Side-chain recognition between a minibinder and a cupin domain

The target is a ChrR-like cupin domain-containing protein from Olsenella, or possibly one domain of it: MGKSQNGVTVFLPQDLNPAEHVFVSPRSGAKHQAITLHDDPKTGMNVQLTRYEKGMPLSVHTHESGKGMYVLRGTLHTDQGDLPAGSFVWWDAGTPMFHGATAAEDVDVLFIMDGPFDISYTGDVERV

The starting binder has 63 residues: MKIKISKESAEELLEALKAIEKGEKPKAGEELIKLLLKKMDYVQLRFIFIEIIQDGKDYEMEV

Folding the sequences together gives this model.
């Protein structure tokens, strides 16, 4: 949990372990590890530190908001191919996407959505 | 304690969550949302409720 004072919120490295913030998708049973770093109640924009677990199920989906990811470590497996650490991807609102870890290792991303979280699924992705 | 959430309940809870996040009084579900917020945050709960709504199946959660 970050510490907030006078309009400033700080997360220190000991607050930033996604493995301590786990929830399970009702739809897929997939394990999600995410820490919300920011969630603006006026706009709904949110920022999360997210770990996708190797081999996790992948789904094609859309959002009503734009969504971006900066790859912090590992490789992000996406509709645009595999993106190594240091990559940034942005999907405009309504754009079909999938993203997750490779079969080989977890991936950590800084996740940004420019409006309230929503999701609409259109299908599953088979791993090759 | 485990609770069961139907599609219809998830719709009501999602609306309650949105109201609470804005600082407004929800029509129903405030106590349950406050209980869930001890373990999860607004973004995670939006994710959970939206998935239940779209999947249409009852879902069990630990509170």
């Amino acid at each position: 949990m970050g510490k907030s004072q006078n309009g400033v919120t700080v997360f220190l490295p000991q607050d930033l372990n996604p493995a301590e913030h786990v929830f399970v998708s009702p739809r897929s049973g997939a394990k999600h590890q995410a820490i919300t770093l920011h969630d603006d109640p006026k706009t709904g924009m949110n920022v999360q530190l997210t770990r996708y677990e190797k081999g996790m199920p992948l789904s094609v989906h859309t959002h009503e908001s734009g969504k971006g990811m900066y790859v912090l470590r590992g490789t992000l497996h996406t509709d645009q191919g595999d993106l190594p650490a240091g990559s940034f991807v942005w999907w405009d609102a309504g754009t079909p996407m999938f993203h997750g870890a490779t079969a080989a290792e977890d991936v950590d991303v800084l996740f940004i959505m420019d409006g309230p979280f929503d999701i609409s699924y259109t299908g599953d992705v088979e791993r090759v | 304690m485990k609770i069961k959430i139907s599609k219809e309940s998830a719709e009501e809870l999602l609306e309650a969550l949105k109201a609470i996040e804005k600082g407004e009084k929800p029509k129903a579900g405030e106590e349950l949302i406050k209980l869930l917020l001890k373990k999860m945050d607004y973004v995670q709960l939006r994710f959970i409720f939206i998935e239940i709504i779209q999947d249409g199946k009852d879902y069990e959660m630990e509170v």

The site combines strand residues of the target, including F23, S25, H32, A34, T36, D39 and Y121, with loops bearing P26, R27 and the stretch from F117 to I119. The binder meets it mainly with its third helix, helped by the first helix, a loop and the second strand. All structures and all shifts in binding described here come from computation, not experiment. Each mutant is made from, and compared with, the best design so far, called the incumbent.

The first mutant, Q44→K with Y59→W, is predicted to strengthen binding. The binder's K44 does what glutamine did, lying against target F23 and hydrogen-bonding to the backbone of A34. On the second strand, tyrosine touched target P26 and bonded to the backbone of V24, whereas tryptophan gives up that bond and spreads across V24, S25 and P26. Binder R46 also gains a hydrogen bond to the backbone of target F117. The broader ring may help, though the changes are not tested apart. Both are carried forward.

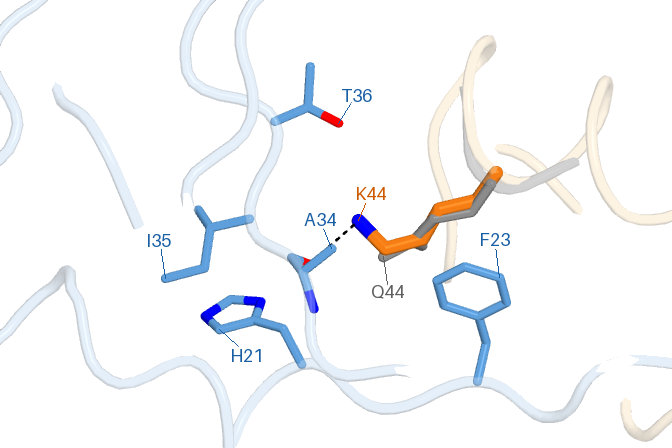
Q44→K near target F23 and A34, with the old side chain gray, the new one orange and target residues blue. The close-ups each come from a single predicted structure, whose polar contacts are dashed; a bond that most other predictions lack is treated as absent in the text.

With E11→K, Q54→N and W59→Y, predicted binding is weaker. Binder position 11 has no lasting contact in either form. The shorter N54 loses glutamine's hydrogen bond to the backbone of target I119 and rests on R27 instead, while Y59 touches only P26. Binder E51 trades its bond to the backbone of R27 for a salt bridge, and D55 also meets R27, but these gains apparently do not cover the losses.

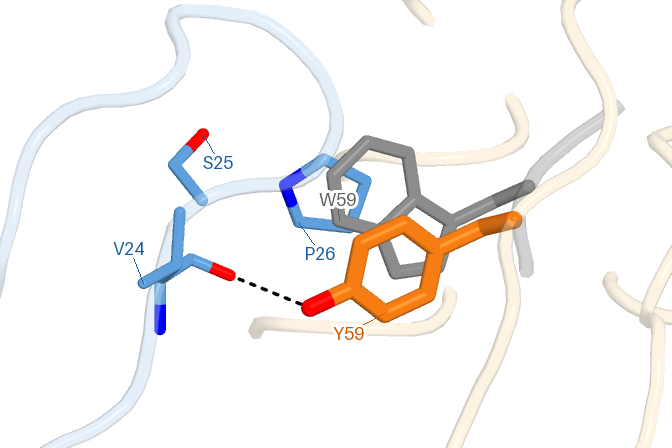
W59→Y beside target V24, S25 and P26.

The pair E21→G and D41→K ranks far worse, and no reliable complex is modelled. In the incumbent, binder E21 sits near the like charge of target D39, and binder D41 hydrogen-bonds to target T36. Glycine removes the repulsion but tends to destabilize helices, and lysine replaces a short hydrogen-bond acceptor with a long cation. Either could be responsible.

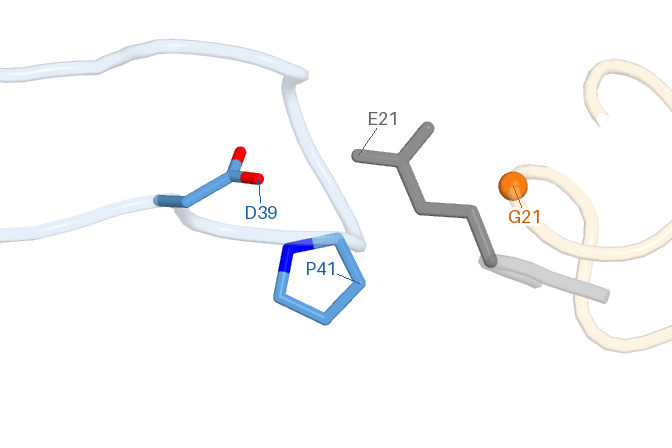
E21→G near target D39 and P41, with the mutant laid onto the incumbent's pose.

Combining R46→V with I52→F is predicted to weaken binding greatly, again leaving the binder's placement uncertain. Binder R46 lies along target F117 and bonds to its backbone, which a valine side chain cannot do. Binder I52 touches target P26, where a phenyl ring may be too bulky.

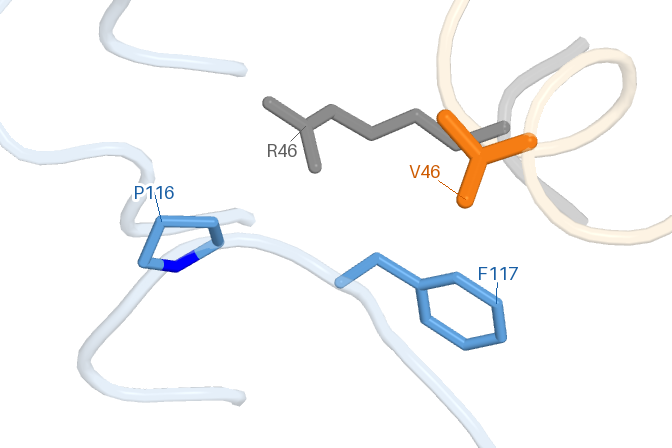
R46→V beside target P116 and F117.

The mutant with K44→R and R46→L ranks worse. Arginine at binder position 44 preserves the contacts with target F23 and A34. L46 still touches target F117 but cannot donate the hydrogen bond to its backbone. That lost bond is the likelier cause, suggesting that nonpolar contact is only part of what R46 supplies.

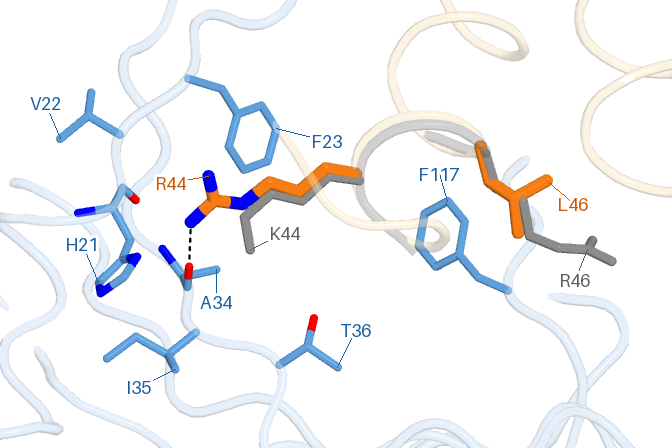
K44→R and R46→L with target F23, A34 and F117.

Predicted binding also weakens with E21→N and K44→L. The binder's N21 removes the charge conflict but only grazes target D39 and P41. L44 stays against target F23 and loses the bond to the backbone of A34. Binder F47 also slips from target S25, and W59 from V24. Position 44 seems to need a polar tip as well as a hydrocarbon stem.

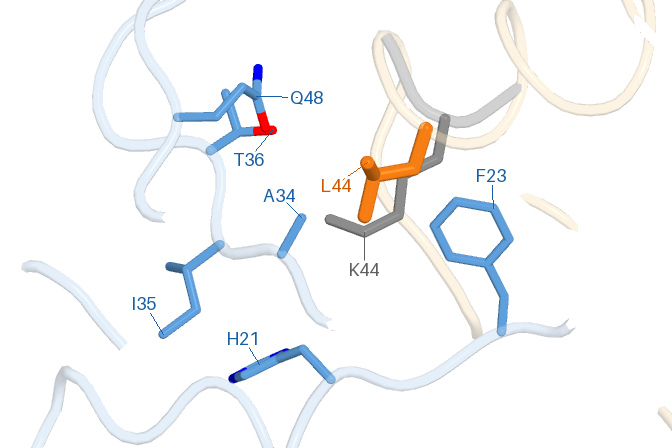
K44→L near target F23, A34 and T36.

E21→I together with F47→T ranks far worse, with no trustworthy bound arrangement. Isoleucine puts a nonpolar group where binder E21 faced target D39. The binder's F47 sits in the middle of the interface, among target F23, S25, H32 and F117. Threonine is too small to span these residues and probably leaves a cavity, although the change at 21 may contribute.

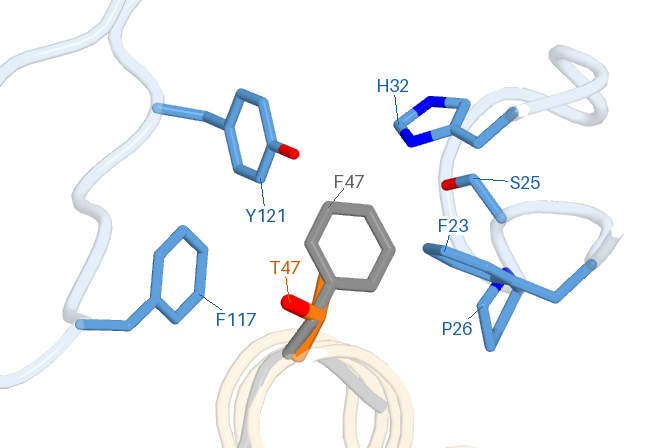
F47→T among target F23, S25, H32 and F117.

For R46→Q, I48→V and Q54→M, predicted binding is much weaker. The binder's Q46 loses the backbone bond to target F117 and hardly reaches that residue. V48, one carbon smaller than isoleucine, keeps target P26 but loses F23. M54 lies against target I119 and Y121 without glutamine's backbone bond. Binder K44 gains contact with target A34, but V43 leaves F117. The penalty plausibly reflects several losses added together.

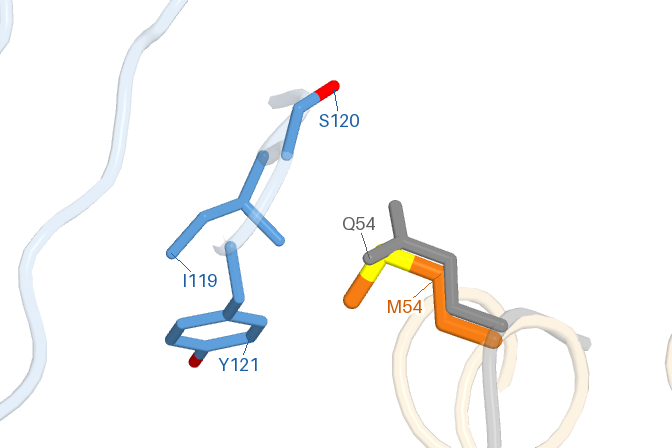
Q54→M beside target I119, S120 and Y121.

K44→T with F47→Q is predicted to weaken binding. The short T44 touches target F23 but no longer bonds to A34. Binder Q47 retains target F23 and F117 and forms a hydrogen bond to H32, but loses S25. Further along, binder I48, I50 and W59 lose target P26, D118 and V24, respectively. The new bond seems poor compensation for a looser fit.

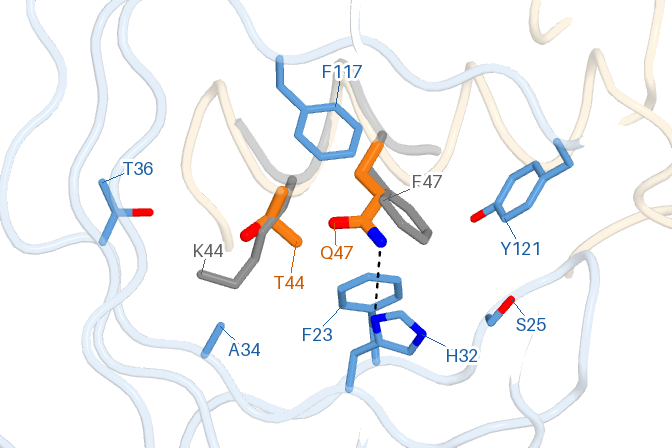
F47→Q and K44→T with target F23, H32, A34 and F117.

E21→R and Y42→R leave predicted binding about the same. The binder's R21 replaces the repulsion from target D39 with a contact to P41. R42, where tyrosine only brushed D39, forms a salt bridge with it and also touches P41. The contacts look better and do not explain the tie, though the cost of desolvating and ordering long charged side chains may offset them. The incumbent stays.

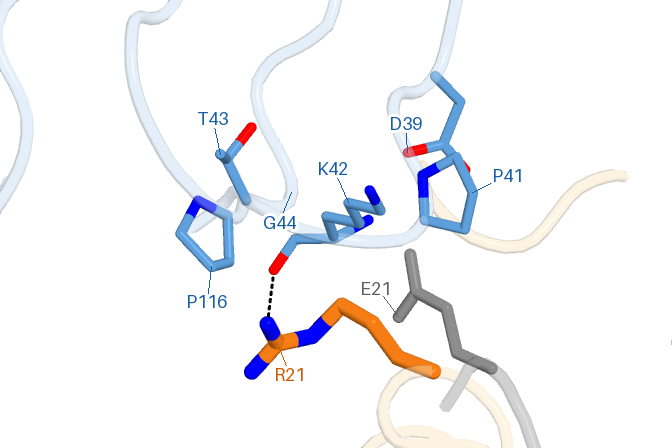
E21→R near target D39 and P41.

At the same positions, E21→H and Y42→N rank better. The binder's H21 hydrogen-bonds to target D39 and rests against D39 and P41, and N42 adds its own bond to D39. A like charge and a glancing contact thus give way to compact donors, which may suit this carboxylate better than arginines do. This mutant becomes the incumbent.

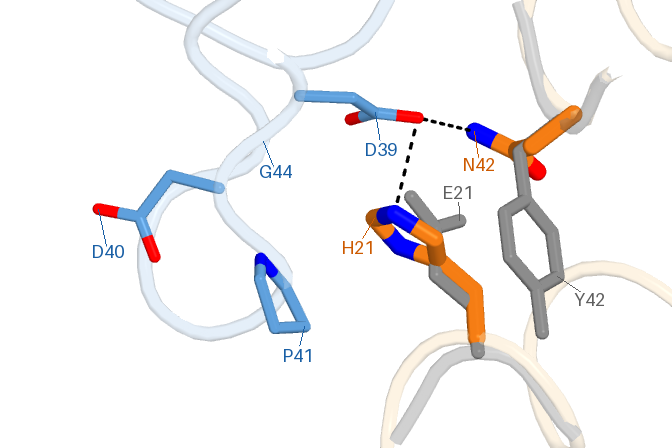
E21→H and Y42→N around target D39 and P41.

The changes K22→R, F47→M and I48→L are predicted to weaken binding. Binder position 22 only skims target P41 with either residue. M47 keeps target F23, H32 and F117 but not S25, and L48 keeps F23 and P26. Binder M40, I50 and E51 gain contacts with target F23, I119 and S25, respectively, while I52 loses P26 and W59 loses V24. Similar hydrophobicity in a different shape appears to shift the fit unfavorably.

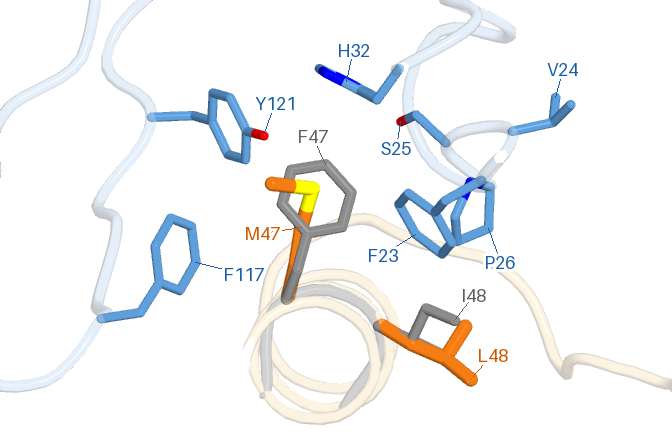
F47→M and I48→L with target F23, P26, H32 and F117.

D41→F with I48→V ranks far worse, and the model finds no convincing pose. Phenylalanine cannot make the hydrogen bond from binder D41 to target T36. Valine shortens binder I48, which bridges target F23 and P26. Since V48 also appeared in an earlier mutant that fared very poorly, the blame cannot be placed on position 41 alone.

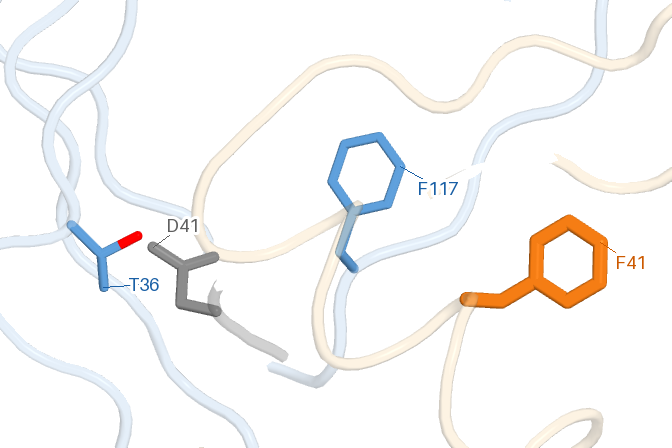
D41→F near target T36 and F117, with the mutant laid onto the incumbent's pose.

Predicted binding falls sharply with D41→Y and E51→K, and the complex is again too uncertain to read. Tyrosine puts a large ring where binder D41 meets target T36. Binder E51 accepts hydrogen bonds from target S25, Y121 and the backbone of R27, and lies against P26. Lysine cannot accept these bonds and brings a positive charge toward R27, so either change could plausibly upset the interface.

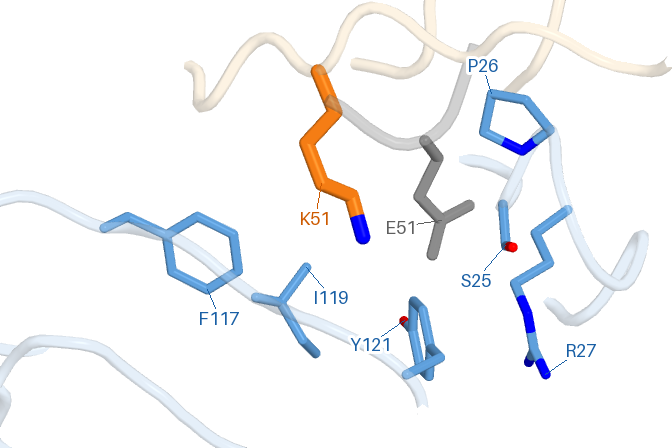
E51→K among target S25, P26, R27 and Y121, with the mutant laid onto the incumbent's pose.

V43→Y and I50→L are predicted to strengthen binding. In the incumbent, binder V43 touches target N46, Q48 and F117. Tyrosine leaves N46, keeps the others and extends to F23, A34 and F111, apparently filling a largely nonpolar space that valine left open. Binder L50 widens its contact from target D118 to include F117 and I119, and Q54 gains a bond to the backbone of Y121. The added packing seems to outweigh the loss of the N42 bond to target D39 and of F47's contact with target S25. Both changes are kept.

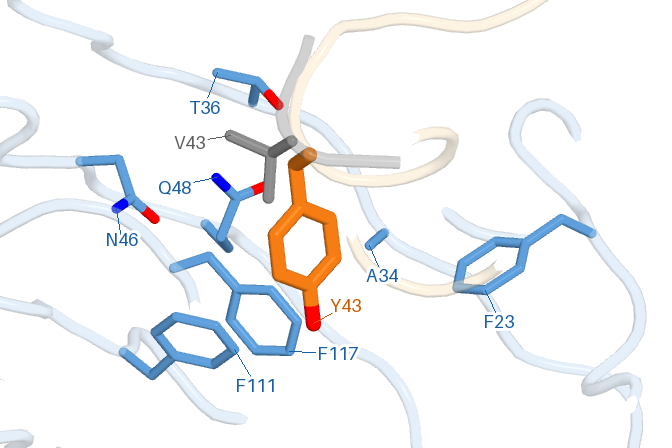
V43→Y among target F23, A34, Q48, F111 and F117.

The mutant with S9→L, L35→K and M40→L ranks better and is carried forward. Binder positions 9 and 35 have no persistent target contact before or after. L40 lightly touches target V22 and F23, where methionine brushed only F23, and binder N42 recovers its bond to target D39. These small differences explain little, and an effect on the binder's own fold is possible.

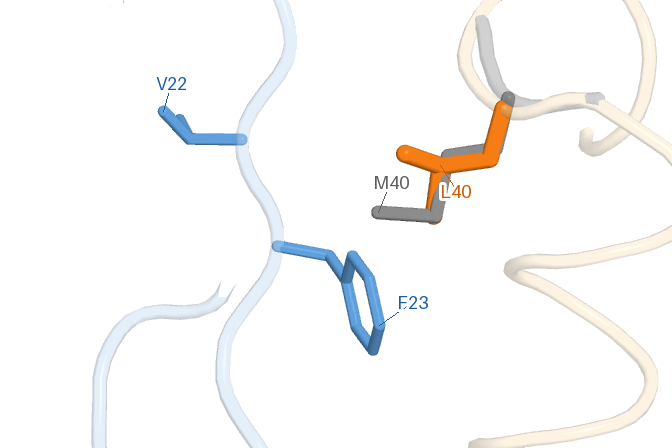
M40→L beside target V22 and F23.

This mutant is the best design overall, with a confidently modelled interface and predicted binding far stronger than at the start: MKIKISKELAEELLEALKAIHKGEKPKAGEELIKKLLKKLDNYKLRFIFLEIIQDGKDWEMEV

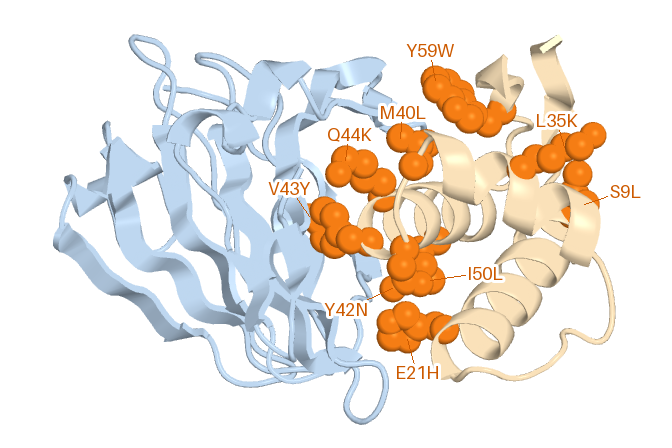
The final complex, with the target pale blue, the binder pale orange and side chains that differ from the start as orange spheres.

Because the changes came in groups, the preferences at single positions are inferences. The predictions favor a third helix that covers the target's F23 and F117 with aromatic rings at binder positions 43 and 47. Around these, binder I48 and I52 meet target P26, L50 follows the loop from F117 to I119, and W59 covers V24 and P26.

The predictions also favor polar groups that reach the target's backbone: binder K44 to A34, R46 to F117, and Q54 to I119 and Y121. They favor keeping binder E51 among target S25, R27 and Y121, keeping D41 beside target T36, and offering target D39 compact donors such as H21 and N42. The changes to avoid are replacing the ring at binder position 47, shortening 48, removing the hydrogen-bonding reach of 44, 46 or 54, putting bulk or positive charge at 41, and reversing the charge at 51. An added salt bridge does not by itself ensure stronger predicted binding at this site.